Client: The target is an archease domain-containing protein: MTKFEFLENIAWADLAFQARGASLEELFLSSAQALTSAMVNSGTVEEEKKVEIKLEGENPTELLYDFLSEIVSIKDAEGILFSKFKVKVGQNQKYHLSVLAWGAEINPDTQELRDDVKAVTRHKFEIEKEKEGYLATVVLDI

The starting nanobody is: DVQLVESGGGLVQPGGSLRLSCAASESIVSFFLMAWYRQGPGEQRELVAVILSRGRTYYADSVKGRFTISRDNAKNMVYLLMSNLRPEDTAVYYCNRNVNGPWGQGTQVTVSS

A model of the two together, with the target as the first chain:
């Protein structure tokens, strides 16, 4: 079940999304799916390469920011877009993130590419606790 | 949908040059790529040249070294400079942001002696 939506008619942002999850793991997954959708139709990206992402942070907000920023960084450095994620979030004094991500090199012949995200911004970046989980608001520099 | 209008085609002799233009109805700065495609008589549309948002380019083997794609984000324009044209370059040329359309009317290039 898709748990994100792009925000329309926002005067303060060129592109922004909200993502939801019942747990931090689901929130991080939904957020990664939203970021992917901003850049490409994920259904057109094959699962040809696997990348592992491991990060730690003091709180979930900074961890999510770092995670989404790492996806953009890998796209810029390695030319890889992702279509599938497996996310684990744990806490042992700090928060720990372990992600397996599958994707492929950017291929304009076969992929439906959308916008090139230059950066995840800190502008209005937040995670809010909701009655039944978490809500992330993310503004993208495109 | 962004509207794309191709222009600059025409009749040219073999060995000649043309510069095609693609005008976009809105900003293209965020687009992951812009590309030129062409469709010859009785043929399927094929990719000719690609320019990525960060400026990297690549070309079909048949046009490598003869065609140059460029973009001017400030003017919302994409160009295809074609040199050393051959009869087999005869086609309707289209620009687009991906292979799935929608397609404009294109611009006809005819290379004939």
């Amino acid at each position: 079940m898709t748990k994100f939506e792009f925000l329309e008619n926002i005067a303060w942002a060129d592109l922004a999304f909200q993502a939801r999850g019942a747990s931090l793991e689901e929130l991080f997954l939904s957020s990664a799916q939203a970021l992917t959708s901003a850049m490409v139709n994920s259904g057109t990206v094959e699962e040809e390469k696997k990348v592992e992402i491991k990060l730690e942070g003091e709180n979930p907000t900074e961890l999510l920011y770092d995670f989404l920023s790492e996806i953009v960084s890998i796209k810029d450095a390695e030319g890889i877009l992702f279509s599938k994620f497996k996310v684990k979030v744990g806490q042992n004094q700090k928060y720990h993130l372990s992600v397996l991500a599958w994707g492929a090199e950017i291929n304009p012949d076969t992929q439906e590419l959308r916008d090139d995200v230059k950066a995840v911004t800190r502008h209005k970046f937040e995670i809010e606790k909701e009655k039944e989980g978490y809500l992330a608001t993310v503004v993208l520099d495109i | 949908d962004v509207q794309l209008v191709e222009s600059g085609g025409g009749l040219v002799q073999p060995g000649g040059s043309l510069r095609l233009s693609c005008a976009a109805s809105e900003s293209i700065v965020s687009f992951f790529l812009m590309a030129w495609y062409r469709q010859g008589p009785g043929e399927q549309r094929e990719l000719v040249a690609v320019i990525l948002s960060r400026g990297r380019t690549y070309y079909a083997d048949s046009v490598k070294g003869r065609f140059t794609i460029s973009r001017d984000n400030a003017k919302n324009m994409v160009y295809l400079l074609m040199s050393n044209l051959r009869p087999e370059d005869t086609a309707v040329y289209y620009c687009n942001r991906n292979v799935n359309g929608p397609w404009g009317q294109g611009t006809q290039v005819t290379v004939s002696s």

How does it sit?

Consultant: All structures and effects here are computer predictions, with no lab measurement behind them. Numbering each chain sequentially, the nanobody lies mainly along an acid-rich target loop, from Ile106 to Asp116. In CDR1, Phe32 nestles among target residues including Met39, Leu81, Ile106 and Leu113, while Ser30 hydrogen-bonds to target Asp115. In CDR2, Ser53 hydrogen-bonds to target Asp116, and Arg54 forms salt bridges with target Asp76 and Asp116. In CDR3, Arg97 pairs with target Asp115, and Asn100 hydrogen-bonds to target Glu112.

Client: What does Phe32Val/Ser53Asn/Arg97Ala do in the opening round?

Consultant: Predicted binding is much weaker, so the start remains the running best. The variant has no reliable placement, leaving only the old contacts to reason from. Valine shrinks a hydrophobic anchor, asparagine alters the partner of target Asp116, and alanine cannot form a salt bridge with target Asp115. Any of these could matter.

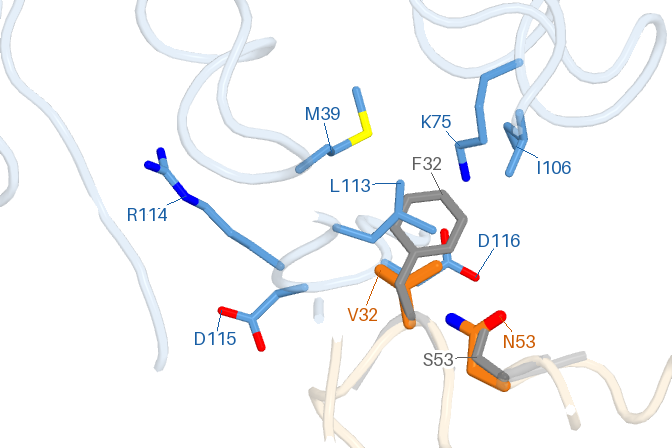
Phe32Val and Ser53Asn are overlaid on the earlier pose near target Met39, Leu113 and Asp116, with old side chains gray, new ones orange and target residues blue. Throughout, dashed lines are the polar contacts of just the one model drawn; the description keeps to bonds found in a majority of the models.

Client: And Phe32Leu/Ser53Tyr/Arg97Val?

Consultant: This also comes out far behind in the prediction, with no dependable pose. Leucine stays hydrophobic, but tyrosine may be too large for serine's place against target Asp116, and valine gives up the charge facing target Asp115.

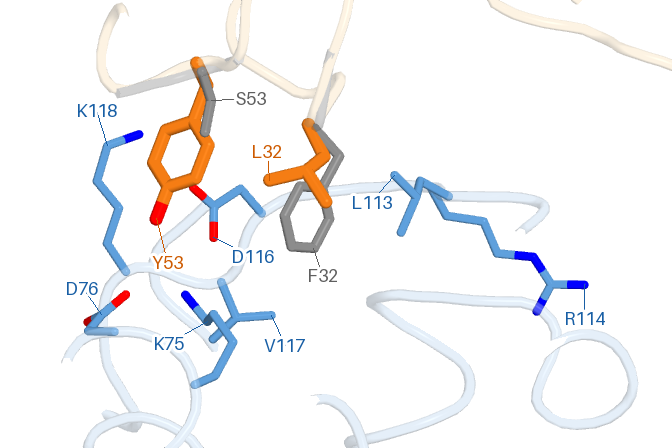
Phe32Leu and Ser53Tyr are overlaid on the earlier pose near target Lys75, Leu113 and Asp116.

Client: What about Ser30Arg/Phe32Leu/Asn98Ser?

Consultant: The calculation favors it, and all three swaps enter the running best. Arg30 turns a hydrogen bond with target Asp115 into a salt bridge. Ser98 hydrogen-bonds to the target backbone at Gln111 and Leu113, where asparagine made only glancing contact. Leu32 touches fewer residues than phenylalanine but retains target Met39, Leu113 and Asp116. The new bonds plausibly outweigh the losses, which include Arg54's bridge to target Asp116, though no swap can be credited alone.

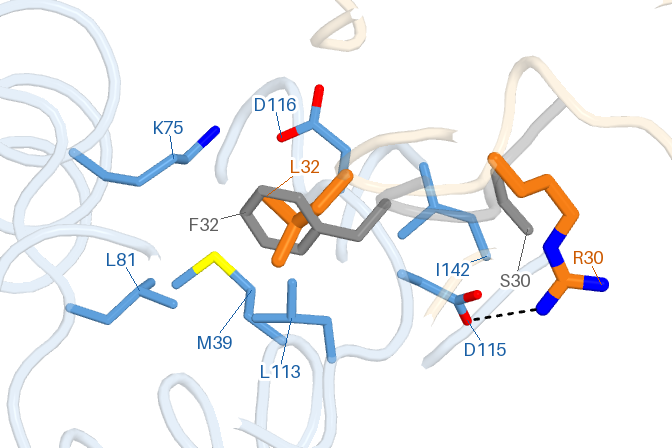
Phe32Leu and Ser30Arg are shown with target Met39, Leu113, Asp115 and Ile142.

Client: How does Phe31Met/Val99Arg fare on that design?

Consultant: It is expected to reduce affinity. Position 31 only grazes the target either way. Valine at 99 rested against target Asp109; arginine adds a salt bridge there and a backbone hydrogen bond to target Pro108. However, neighboring Ser98 loses its bond to target Leu113, which may offset those gains.

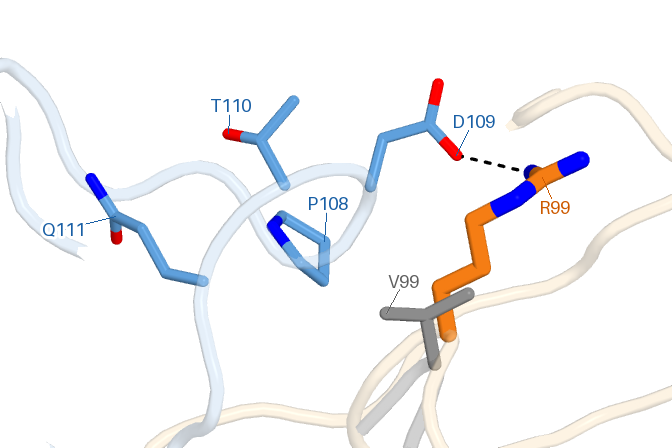
Val99Arg is shown beside target Pro108, Asp109 and Gln111.

Client: Suppose the pair is Phe31Met/Asn100Leu?

Consultant: That is predicted to be very harmful, and the complex becomes uncertain. Asn100 lay against target Glu112, and leucine removes its polar group. With Phe31 so peripheral, the old contacts hardly explain a drop this large.

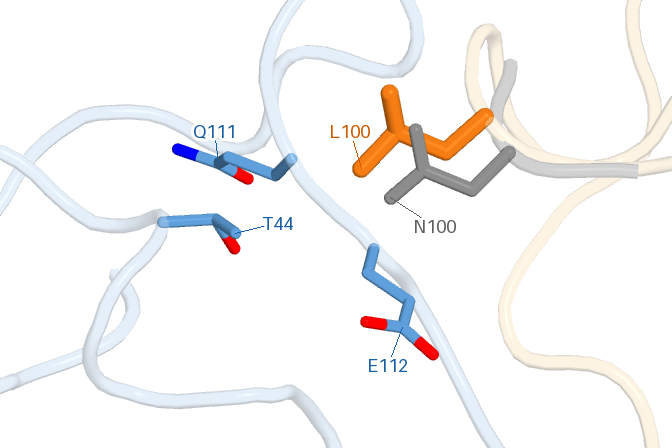
Asn100Leu is shown with target Thr44, Gln111 and Glu112.

Client: What happens with Val29Ile/Ser53Arg/Ser98Arg?

Consultant: The calculation strongly disfavors it and settles on no clear pose. Val29 bonded to target Lys118 through the backbone, which isoleucine could also do. The two serines, though, made short-range hydrogen bonds to target Asp116 and the loop's backbone. Arginine may be too long for those places, however attractive its charge.

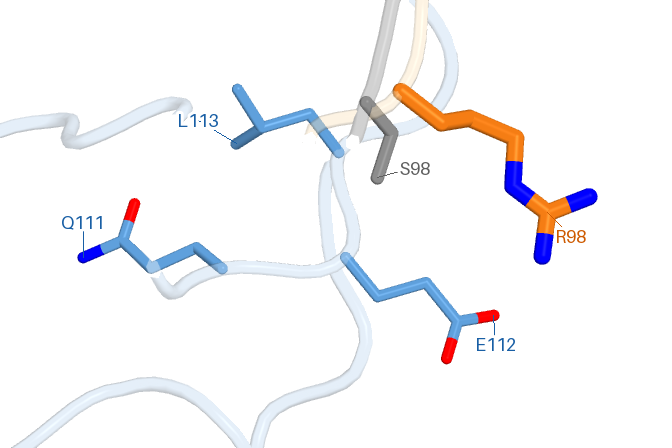
Ser98Arg is overlaid on the earlier pose beside target Gln111, Glu112 and Leu113.

Client: And Ser98Asn/Val99Arg?

Consultant: Predicted binding is weaker. Arg99 again pairs with target Asp109, but Asn98 keeps only the backbone bond to target Leu113, dropping the one to Gln111. Arg97 also loses its bridge to target Asp115, and Asn100 leaves target Glu112. One new ion pair apparently fails to compensate.

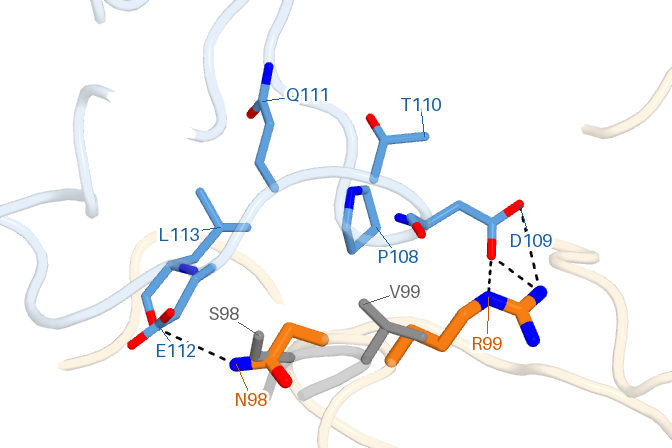
Val99Arg and Ser98Asn are shown along the target loop from Pro108 to Leu113.

Client: Where does Asn100Leu/Gly101Ser land?

Consultant: Far behind in the prediction, without a trustworthy arrangement. Gly101 had no stable target contact, while Asn100 touched target Glu112. Replacing both might change how CDR3 bends, but the contacts leave the cause open.

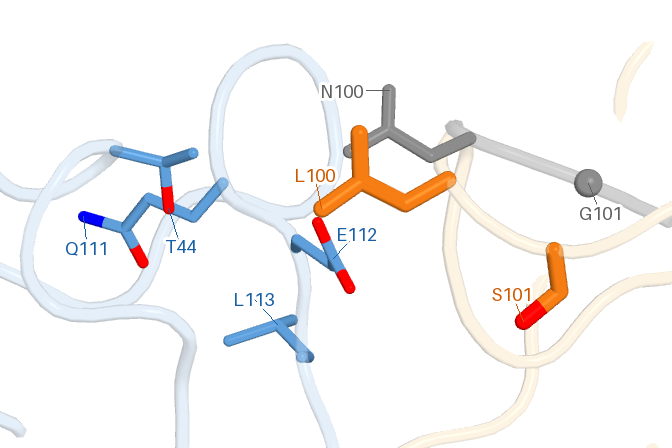
Asn100Leu and Gly101Ser are overlaid on the earlier pose near target Thr44, Gln111 and Glu112.

Client: What about Val29Ser/Val99Arg?

Consultant: The calculation disfavors it. Ser29 preserves the backbone bond to target Lys118. Arg99 gains the backbone bond to target Pro108 and lies against Asp109, this time without a salt bridge. Meanwhile Ser98 loses target Leu113 and Asn100 loses target Glu112. In this setting, arginine at 99 seems to unsettle its neighbors.

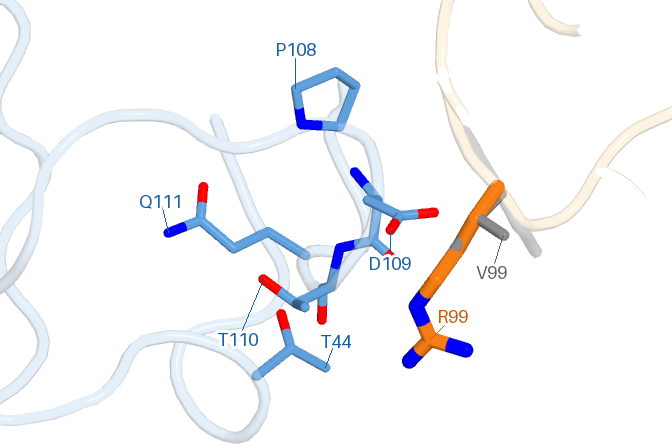
Val99Arg is shown with target Thr44, Pro108 and Asp109.

Client: How about Val50Ile/Val99Trp?

Consultant: Expect a large reduction in affinity; the prediction offers no convincing pose. The valines sat against target Pro108 and Asp109, respectively. Both replacements are bigger and could crowd that turn, and tryptophan brings no charge to complement the aspartate.

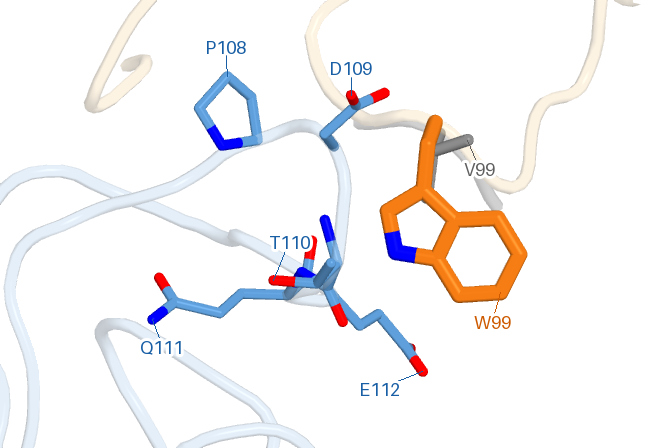
Val99Trp is shown near target Pro108, Asp109 and Glu112.

Client: And Arg30Ser/Val50Ile?

Consultant: Predicted binding is far weaker, with the nanobody's position unresolved. Serine cannot keep the salt bridge to target Asp115. Yet the starting design docked with Ser30, so extra bulk against target Pro108 from Ile50 is also a suspect.

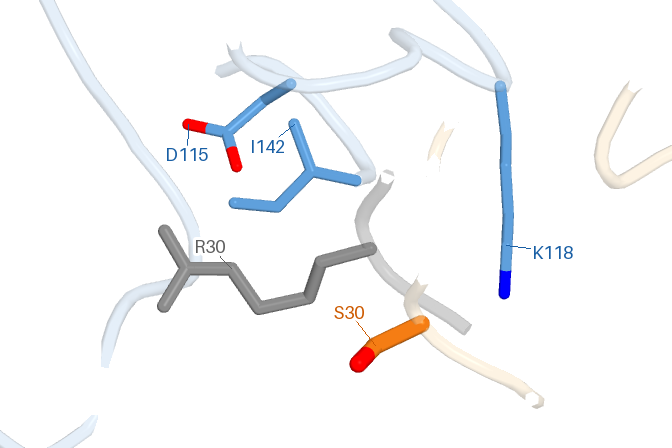
Arg30Ser is shown with target Asp115, Lys118 and Ile142.

Client: What does Arg30Leu/Leu33Glu/Ser53Ala do?

Consultant: It is predicted to be severely harmful, and no credible complex emerges. The swaps remove the charge facing target Asp115 and the hydroxyl bonded to target Asp116. They also put an acid where Leu33 covered target Pro108 and Leu113, probably a poor match for a greasy patch within an acidic loop.

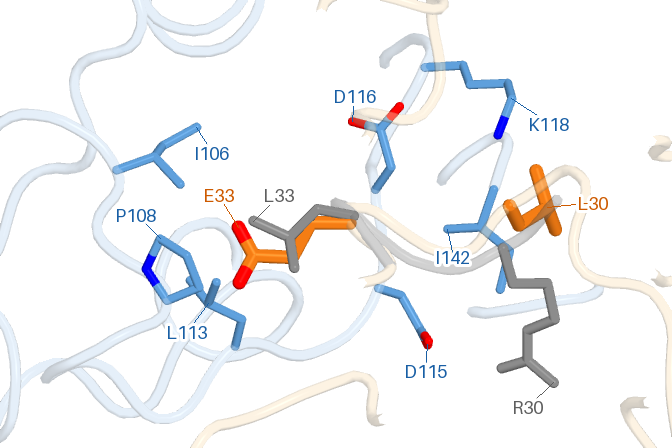
Arg30Leu and Leu33Glu are overlaid on the earlier pose near target Pro108, Leu113 and Asp115.

Client: What about Phe31Met/Gly101Ser?

Consultant: This comes out ahead in the prediction and becomes the running best. Direct contacts don't explain it: Met31 just brushes target Asp116, and Ser101, like glycine, has no lasting partner. Elsewhere, Leu33 gains target Ile106, while Arg54 and Arg56 bond to the target backbone at Lys118 and Ala77. Leu47 loses target Asp109, and Arg97 its bridge to target Asp115. The swaps may act indirectly, by adjusting the loops.

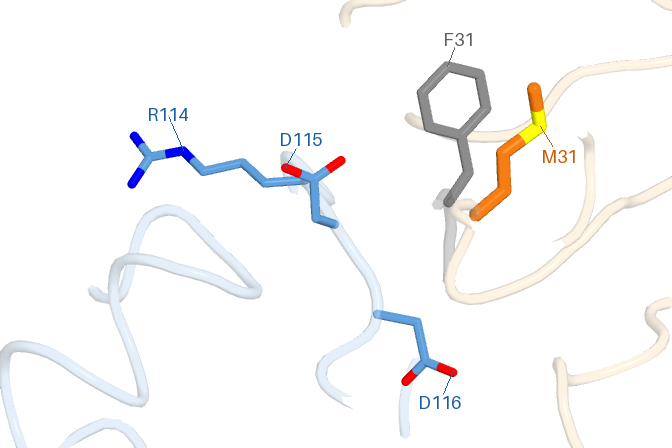
Phe31Met is shown beside target Arg114, Asp115 and Asp116.

Client: From there, what about Arg30Asn/Met31Phe/Asn100Leu?

Consultant: It is heavily disfavored by the calculation, with no reliable docking. Asparagine at 30 forfeits the salt bridge to target Asp115, position 31 regains its ring at the interface's edge, and leucine replaces the amide beside target Glu112. Their shares of the loss cannot be separated.

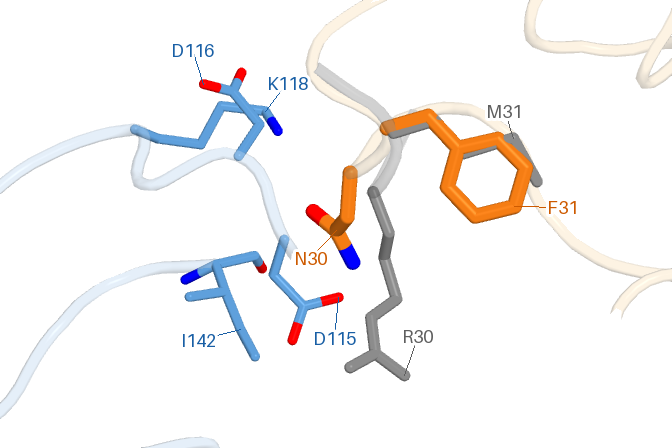
Arg30Asn and Met31Phe are overlaid on the earlier pose near target Asp115, Asp116 and Ile142.

Client: And Val99Arg/Asn100Leu?

Consultant: The pair is expected to enhance affinity, and both join the running best. Val99 had come to lie along target Asp109 through Glu112, with backbone bonds to Pro108 and Gln111. Arg99 keeps the Pro108 bond and forms a salt bridge with Asp109. Leu100 extends asparagine's contact with target Glu112 to Thr44 and Gln111. Arg30 and Leu47 also regain target Ile142 and Asp109, although the previous advance's new contacts disappear.

Both swaps previously appeared only in losing combinations. Leucine may cover surface that arginine vacates, or the pair may depend on Met31 and Ser101.

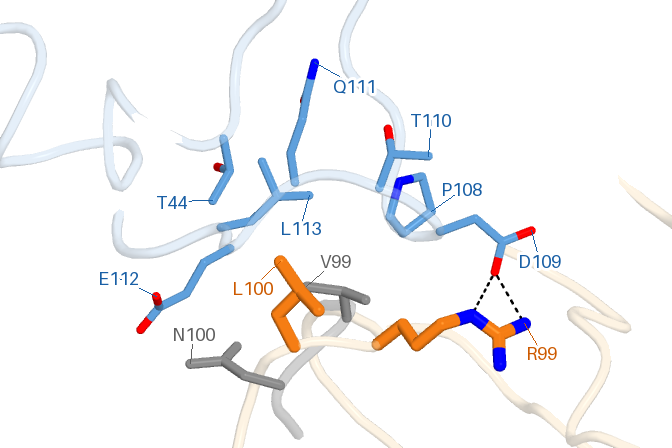
Val99Arg and Asn100Leu are shown with target Thr44, Asp109, Gln111 and Glu112.

Client: What happens with Leu32Tyr/Val50Ile?

Consultant: Predicted binding is much weaker and the pose is uncertain, so neither is kept. Leu32 sat against target Met39, Leu113 and Asp116. Phenylalanine fitted there originally, so tyrosine's hydroxyl is a likelier problem than its ring. Val50 only skimmed target Pro108, but every variant containing Ile50 has fared badly.

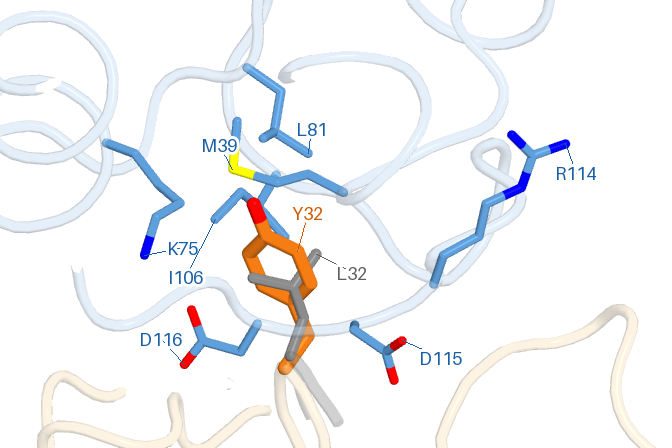
Leu32Tyr is shown with target Met39, Leu81, Ile106 and Asp116.

Client: Which design is best overall?

Consultant: The one carrying Ser30Arg/Phe31Met/Phe32Leu/Asn98Ser/Val99Arg/Asn100Leu/Gly101Ser comes out far ahead of the start, with a confidently predicted interface.

Its sequence is: DVQLVESGGGLVQPGGSLRLSCAASESIVRMLLMAWYRQGPGEQRELVAVILSRGRTYYADSVKGRFTISRDNAKNMVYLLMSNLRPEDTAVYYCNRSRLSPWGQGTQVTVSS

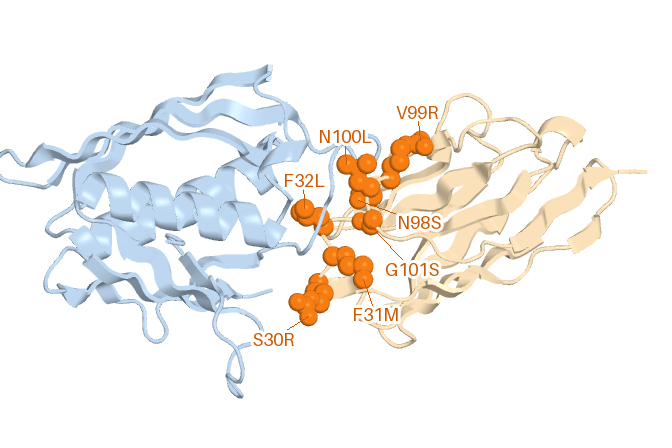
The whole final complex has the target in pale blue, the nanobody in pale orange and the changed side chains as orange spheres.

Client: So what does this target want from a binder?

Consultant: The predictions favor positive charges placed at particular target acids: Arg30 and Arg97 at Asp115, Arg54 at Asp76, and Arg99 at Asp109. Arg99 is favored only alongside Leu100, which covers target Thr44, Gln111 and Glu112, in a design already carrying Met31 and Ser101.

They also favor hydrophobic side chains at 32 and 33, here leucines, over target Met39, Pro108 and Leu113. Small hydrogen-bonding residues suit the close approaches: Ser53 at target Asp116, and Ser98 at the target backbone of Gln111 and Leu113. Backbone bonds from binder positions 29, 30, 32 and 99 help align the chains.

The predictions argue against replacing Ser53, removing the charge at 30 or 97, enlarging Val50 or Ser98, and putting an acid at 33 or tyrosine at 32. Every swap came with others, so these are inferences from combinations, and a residue's predicted value can change with its neighbors.